# Substitutions in a nanobody against a bacterial AAA+ ATPase domain-containing protein

The target, a bacterial AAA+ ATPase domain-containing protein: MQGGLSKIMTTLSELWKSFHLLSDPQALSEQEKTFLLRLLSDEARLREQKRIEHLMRMSGIKRVKRLSDFDWTFNPKIPRDKIMEFVHTQWLKQPSNLVLIGPAGVGKTHLANALCYEAILQGHQTIFLSLFDLTAKLTKSKNLYSLIDYYAKIPILCLDELGYVVPTKEQADWIFQIFSKRTEVTTTLVTTNLVPSNWGKIFDTVTASAILDRLSMNGKFITFEGRSYRSKK

The starting nanobody, numbered sequentially along its chain: QVQLVESGGGLVQAGGSLRLSCGASGTVFSIKQNGWYRQASGKQRELVASITSGGFTYYADSVKGRFTISRDNAKNTVYLQMNSLKPEDTAVYYCKADVRIGGRYYDYWGQGTQVTVSS

The predicted pose of the binder on its target:
């Protein structure tokens, strides 16, 4: 049976390609193949770990909120099975938007943080920031177009706490440009206390409608019912 | 190379329980997702349950509420707790791991373990 030898060469070839090595591994002795398989596998594991650490540092996540720490029993009306199914079947398999809607303190940000952490563990570059922080960064930018393009291309972008501050008309237009460029290409996650019908209160009605149209393409809106955890602090 | 070995299959009476295990051995890469699949005689292989490295789970409708997938990252082991077993759960159960090697995703499969549920 050649199964063991065939598997060694297959895995070694994959590592060879991933390290962009130009030589032909087929010329190696069996001892050399075994040694290099171990060495390159260890190096690949270490590089993956270092990449995950880098993605975490660049994400803006200051403290990971793990899914295991989420207390589903505090608010049993949260649609746990619906969320789990969407995340597993769609959200990371293809560009898919997710909008978490509900009152302050019902767990939207915790879940968004856990989802962003999952995306990072999957190897996706992820940025987690509030809408206020996004608009502040855009306002301060010396090269606005380049920064808009940067946020438009981030594979996973989470905009936390939409609805807490009102952007200027100009800032709203910048946000729309980001959403427009992301349509069907990348994944956007939003947490908000505003039902869609109230987004016109934060953006003008035309801009709100355009943003919602973009998010609804390959996306899901999930409403969290229940009371805030904040009174428990 | 990643090798997946299932264990815990066997013969069980309807209404009973089994716990399947799938251990990963050899060169361990970052496992991004684990799944359990089953194939009954004469049928196509179907996804039963899966779990991501961050703990997000999926279950086929036929097993929701009866089966639970879990993962022990320290041991590189995934489990399938199967409760309230029915004769239609009879199948060969396969473990799958999705891994990332140098920026590319690859699938690895176990050999399978037989589960037989008698009435």
């Amino acid at each position: 049976m050649q199964g063991g030898l065939s598997k060694i060469m297959t895995t070694l070839s994959e590592l060879w390609k991933s390290f962009h090595l130009l030589s032909d591994p087929q010329a190696l002795s069996e001892q050399e193949k075994t040694f290099l398989l171990r060495l390159l596998s260890d190096e690949a594991r270490l590089r993956e770990q270092k990449r995950i650490e880098h993605l975490m540092r660049m994400s803006g996540i200051k403290r990971v909120k793990r899914l295991s720490d989420f207390d589903w029993t505090f608010n049993p009306k949260i649609p746990r099975d619906k969320i789990m199914e969407f995340v597993h079947t769609q959200w990371l398999k293809q560009p898919s938007n997710l909008v978490l809607i509900g009152p302050a303190g019902v767990g939207k940000t915790h879940l968004a943080n856990a989802l962003c952490y999952e995306a990072i563990l999957q190897g996706h570059q992820t940025i987690f920031l509030s809408l206020f922080d996004l608009t502040a960064k855009l306002t301060k930018s010396k090269n606005l177009y380049s920064l808009i393009d940067y946020y438009a291309k981030i594979p996973i972008l989470c905009l936390d706490e939409l609805g807490y501050v009102v952007p200027t008309k100009e800032q709203a237009d910048w946000i729309f440009q980001i959403f427009s460029k992301r349509t069907e290409v990348t994944t956007t996650l939003v947490t908000t206390n505003l039902v869609p019908s109230n987004w016109g209160k934060i953006f003008d009605t035309v801009t709100a409608s355009a943003i919602l149209d973009r998010l609804s393409m390959n996306g899901k809106f999930i409403t969290f019912e229940g009371r805030s955890y904040r009174s428990k602090k | 190379q990643v090798q997946l070995v299932e264990s815990g299959g066997g013969l069980v009476q309807a209404g009973g329980s089994l716990r399947l295990s799938c251990g990963a051995s050899g060169t361990v890469f970052s496992i991004k997702q684990n799944g359990w699949y089953r194939q009954a005689s004469g049928k196509q292989r179907e996804l039963v349950a899966s779990i991501t490295s961050g703990g997000f789970t999926y279950y086929a409708d036929s097993v929701k509420g009866r089966f639970t997938i879990s993962r022990d990252n320290a041991k590189n082991t995934v489990y399938l707790q199967m409760n309230s077993l029915k004769p239609e759960d009879t199948a060969v159960y396969y473990c799958k791991a999705d891994v990332r090697i140098g920026g590319r995703y690859y699938d690895y499969w176990g050999q399978g373990t037989q589960v037989t549920v008698s009435s």

All structures and changes in binding described here come from computation, not measurement.

## Candidate 1: Y106W

Y106W enlarges an aromatic residue in the binder's CDR3, where Tyr106 rests against target Glu14. The modelled interaction gets much stronger, and this candidate becomes the current lead.

Trp106 itself keeps no steady contact with the target. Elsewhere, binder Ser30 and Ser53 gain hydrogen bonds to target Glu48 and Glu118 respectively, and binder Tyr58 reaches target Met84. The benefit may therefore be indirect, perhaps arising from how the loops settle.

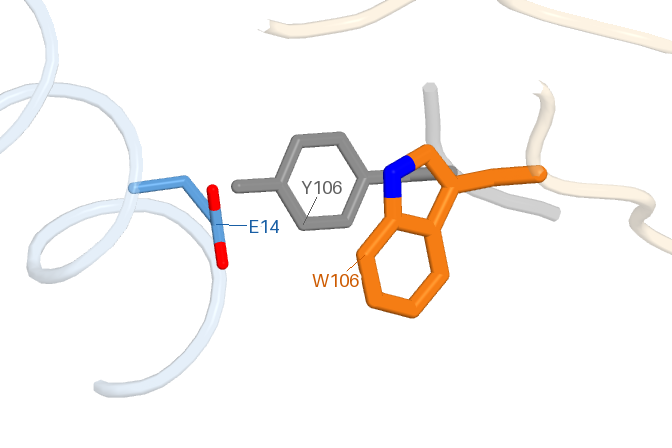
Y106W beside target Glu14, with the old side chain gray, the new one orange and the target residue blue. Each close-up shows one of several predicted models, with close polar atoms joined by dashes; the text counts only contacts that most of the models share.

## Candidate 2: D98G

Asp98 in CDR3 forms a salt bridge with target Lys93, and D98G removes its side chain. The substitution is predicted to destabilize the complex severely, so Asp98 stays.

Gly98 has no lasting partner, the pose shifts, and binder Ser30 and Gln33 lose hydrogen bonds. A few new contacts appear, but they probably cannot offset the missing charge pair and glycine's added flexibility.

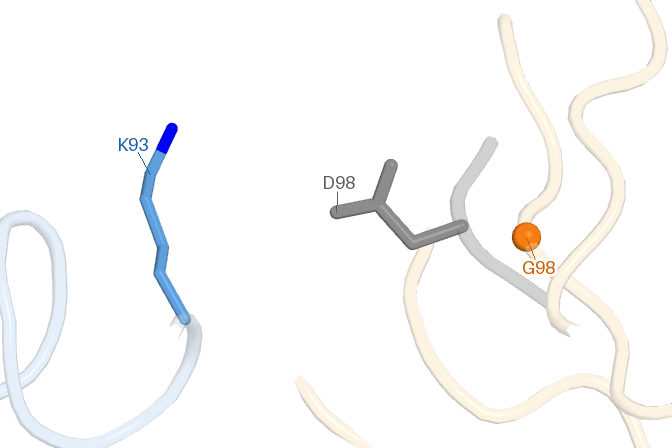
D98G shown with target Lys93.

## Candidate 3: Y58W

Y58W places a larger ring in CDR2, where Tyr58 lies against target Met84, Glu85 and His88. The prediction is essentially unchanged, and the current lead keeps tyrosine.

Trp58 touches the same three residues, which suggests that a single ring already covers the useful part of this helical surface.

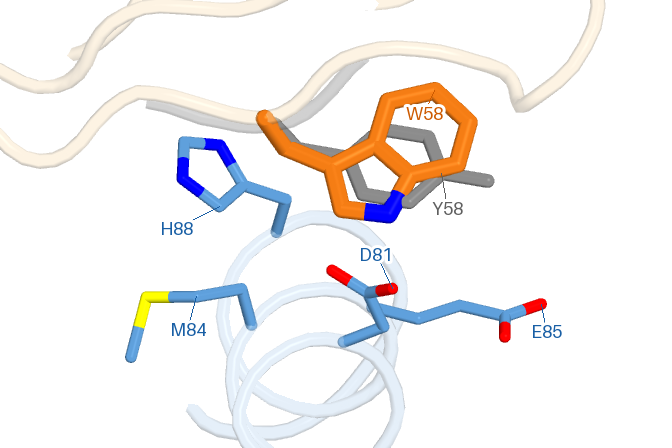
Y58W among target Asp81, Met84, Glu85 and His88.

## Candidate 4: Y105L

Tyr105 in CDR3 nestles against target Leu92, Lys93 and His124 and hydrogen-bonds to Gln122 and His124. With Y105L, the candidate comes out far behind in the prediction and is set aside.

Leu105 holds none of these contacts, and binder Ser30, Gln33 and Ser53 also lose hydrogen bonds. Hydrophobicity alone seems insufficient, since leucine lacks tyrosine's reach, flat face and hydroxyl.

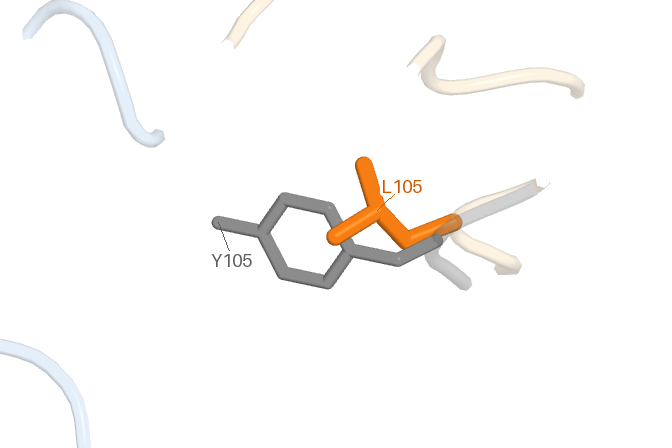
Y105L, with the old binder laid onto the new pose and no target residue near enough to draw.

## Candidate 5: K32I

K32I removes a positive charge from CDR1. Lys32 forms a salt bridge with target Glu48, hydrogen-bonds to the backbone of Leu121 and touches Gln122. The modelled interaction gets weaker, and lysine is retained.

Ile32 preserves only the Gln122 contact. In the shifted pose, binder Arg100 and Arg104 form salt bridges with target Glu48 and Glu14 respectively, yet these apparently do not replace a lysine that ties two target helices to one binder position.

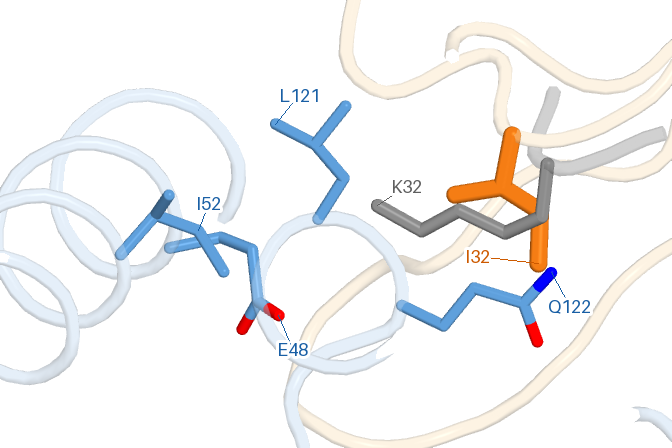
K32I with target Glu48, Ile52, Leu121 and Gln122.

## Candidate 6: S30T

Ser30 in CDR1 hydrogen-bonds to target Glu48 through both backbone and side chain. S30T keeps the hydroxyl and adds a methyl group. This is predicted to destabilize the complex and is not carried forward.

Thr30 only grazes target Arg45 and Glu48, and the binder changes its pose. The branched side chain may be unable to adopt the geometry that gives serine both bonds.

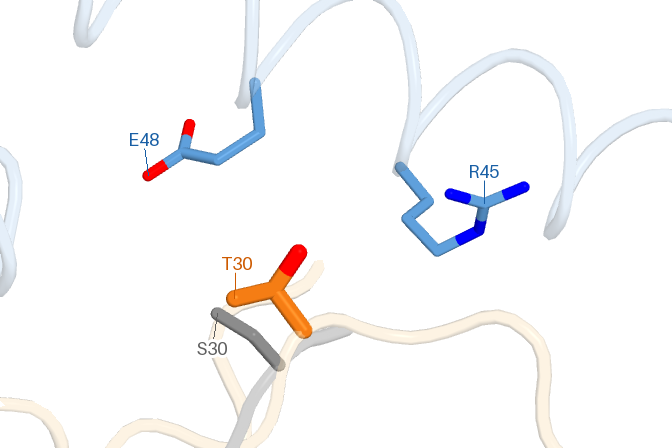
S30T near target Arg45 and Glu48.

## Candidate 7: V28Y

V28Y introduces an aromatic ring in CDR1, where Val28 meets target Ser41. The candidate comes out about level with the current lead in the prediction, and valine remains.

Tyr28 keeps that contact and extends to target Leu37. The extra surface brings no evident gain, possibly because it is peripheral to the main interface.

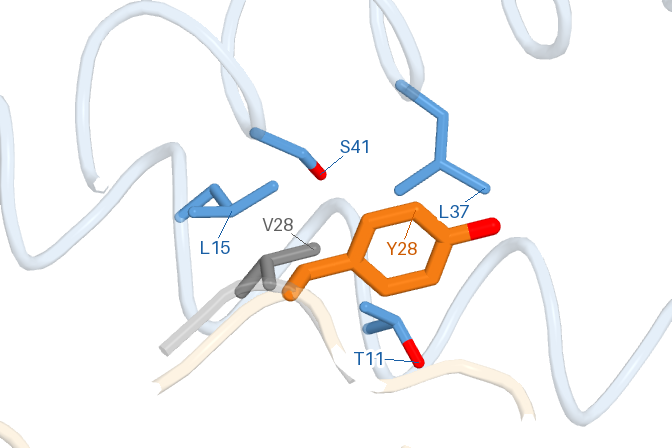
V28Y with target Thr11, Leu15, Leu37 and Ser41.

## Candidate 8: T57K

Thr57 in CDR2 only brushes target Met84 and His88, and T57K gives it a long, charged side chain. Predicted binding hardly moves, so the current lead stands.

Lys57 hydrogen-bonds to target His88, which also gains a contact with binder Phe56. The new bond uses the lysine's backbone, however, and its charge finds no partner, which may explain the neutral result.

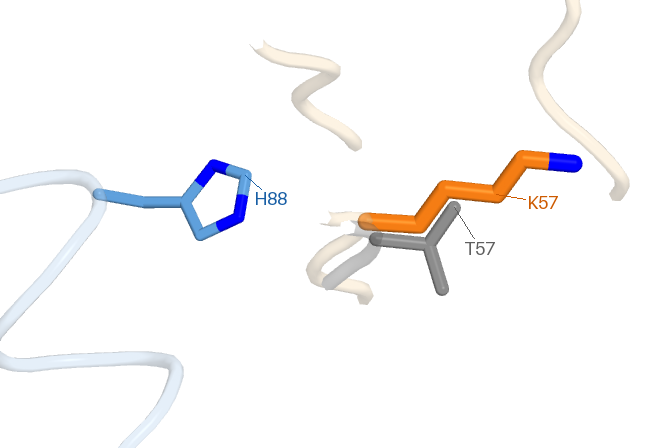
T57K beside target His88.

## Candidate 9: F56S

F56S exchanges a large hydrophobic CDR2 residue for a small polar one. Phe56 contacts target Leu67, Val87, Ala114, Leu115 and Glu118, while its backbone hydrogen-bonds to His88. The substitution is predicted to stabilize the complex and joins Y106W in the current lead.

Ser56 still touches target Leu67 and now bonds to His88 through its side chain. The other packing disappears, as do hydrogen bonds from binder Ser30, Ser53 and Gly54, so the contacts alone do not explain the gain. Possibly the hydroxyl bond is especially favorable, or the ring fits only with some strain.

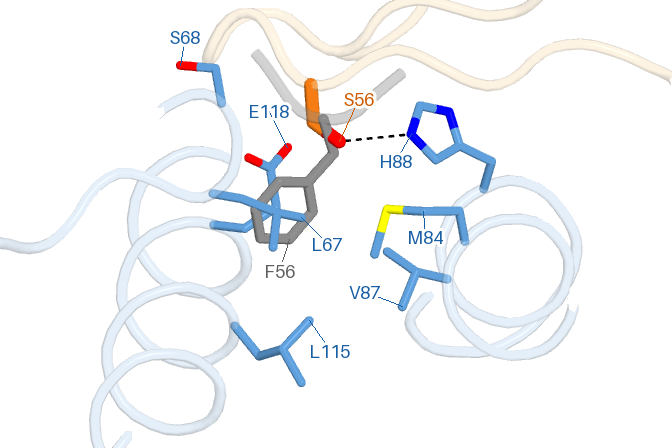
F56S amid target residues including Leu67, Val87, His88, Leu115 and Glu118.

## Candidate 10: S56W

S56W puts the largest aromatic side chain in place of the serine that touches target Leu67 and bonds to His88. The modelled interaction weakens, and Ser56 is kept.

Trp56 spreads across target Leu67, Met84, Val87, Ala114, Leu115 and Glu118 but makes no hydrogen bond to His88. Binder Gln33 and Ser50 also lose contacts with that histidine. Bulk here seems to buy hydrophobic contact at the expense of a better polar fit.

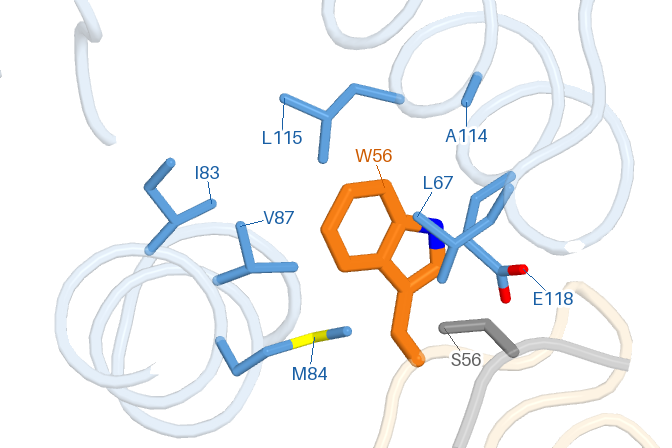
S56W with target residues including Leu67, Met84, Val87, Leu115 and Glu118.

## Candidate 11: G55N

Gly55 in CDR2 makes only glancing contact with target Ser68, and G55N adds an amide side chain. The complex is predicted to be about as stable as before, and glycine stays.

Asn55 is just as loosely associated with target Ser68. The position appears to have room for the amide but little for it to engage.

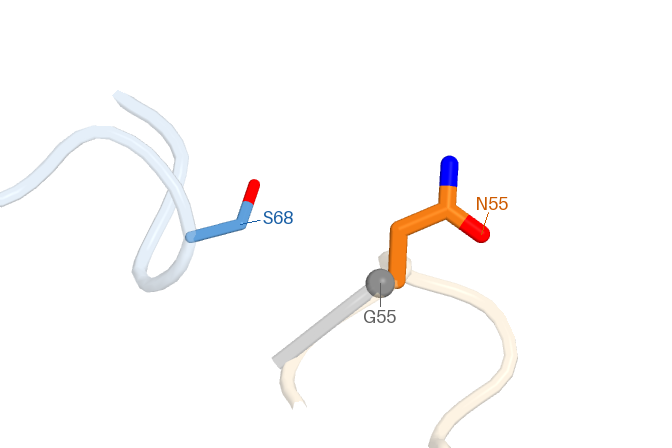
G55N next to target Ser68.

## Candidate 12: S53I

In the current lead, Ser53 of CDR2 scarcely reaches target Leu121. S53I supplies a branched hydrocarbon side chain. This candidate comes out ahead in the prediction and becomes the current lead.

Ile53 settles against target Leu121, binder Thr52 gains contact with target His88, and the backbone of binder Gly54 recovers its hydrogen bond to target Glu118. Pairing two aliphatic side chains probably shields them from water and steadies the loop.

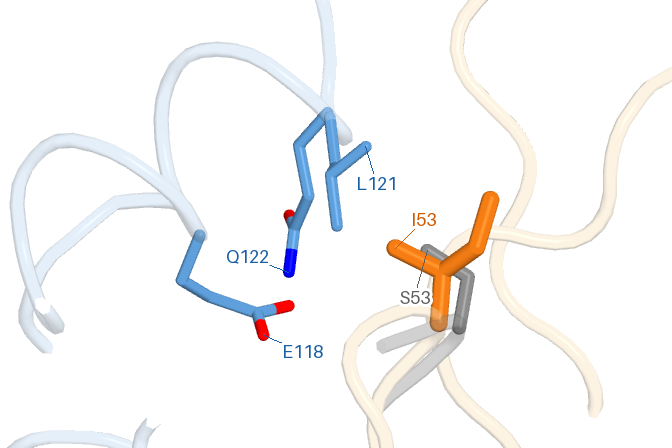
S53I with target Glu118, Leu121 and Gln122.

## Candidate 13: T52P

Thr52 in CDR2 sits against target His88 and Glu118 and hydrogen-bonds to the latter. T52P replaces it with rigid proline. The modelled interaction gets weaker, so threonine is retained.

Pro52 touches both residues but cannot donate a hydrogen bond. Although the backbone of binder Ile53 picks up target Glu118, binder Ser56 trades its side-chain bond to target His88 for a backbone one, and binder Gln33 loses its bond to target Lys93. Binder Lys64 also approaches the like-charged target Arg80. The missing hydroxyl and a reshaped loop are both plausible causes.

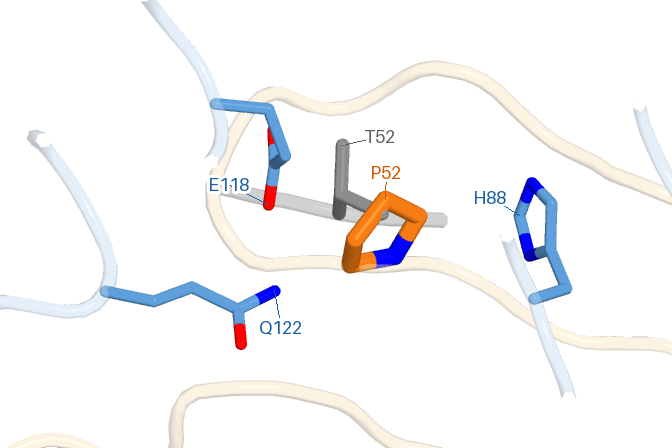
T52P beside target His88, Glu118 and Gln122.

## Candidate 14: S56W

S56W is now made with Ile53 present, again replacing a serine that contacts target Leu67 and bonds to His88. The candidate falls behind in the prediction, leaving the current lead unchanged.

Trp56 covers the same patch as before, plus target Ile83, and again lacks the His88 bond. This time no other contacts are lost, which supports the inference that the cost arises at position 56 itself.

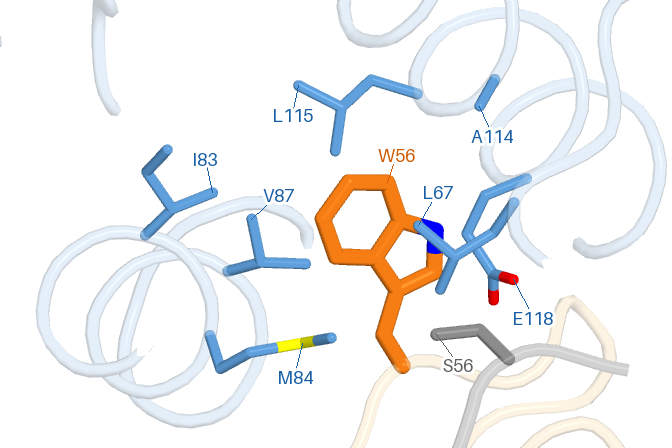
S56W among target residues including Leu67, Ile83, Met84, Val87 and Glu118.

## The design with S53I, F56S and Y106W

The best design overall is candidate 12: QVQLVESGGGLVQAGGSLRLSCGASGTVFSIKQNGWYRQASGKQRELVASITIGGSTYYADSVKGRFTISRDNAKNTVYLQMNSLKPEDTAVYYCKADVRIGGRYWDYWGQGTQVTVSS

Its modelled interaction is much stronger than that of the starting nanobody, and its interface is predicted with confidence.

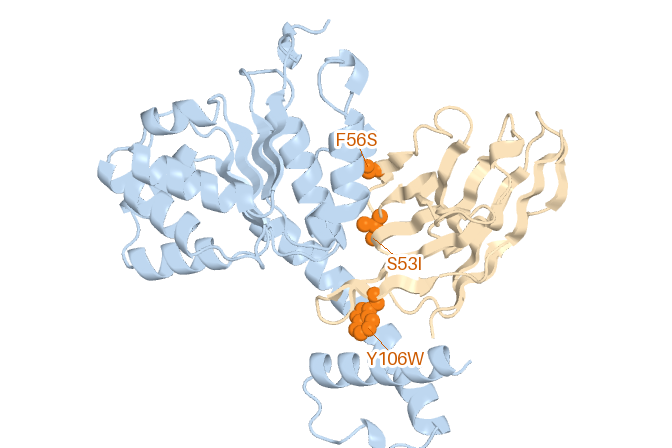
The whole final complex, with the target pale blue, the binder pale orange and the side chains from S53I, F56S and Y106W as orange spheres.

## What this target wants from a binder

The predictions favor complementary charges: binder Lys32 against target Glu48, and binder Asp98 against target Lys93. They also favor tyrosine at binder position 105, combining ring packing with hydrogen bonds to target Gln122 and His124. Tryptophan is preferred at 106, apparently for indirect reasons.

In CDR2, the preferred side chains are small hydroxyl-bearing ones, Thr52 for target Glu118 and Ser56 for target His88, with an aliphatic Ile53 against target Leu121. Either tyrosine or tryptophan serves at binder position 58, and the substitutions tried at 28, 55 and 57 make little difference.

The predictions argue against removing the binder's paired charges, and against leucine at 105, threonine at 30, proline at 52 or a bulky aromatic at 56. On this surface, well-placed polar groups appear to matter more than the number of residues touched.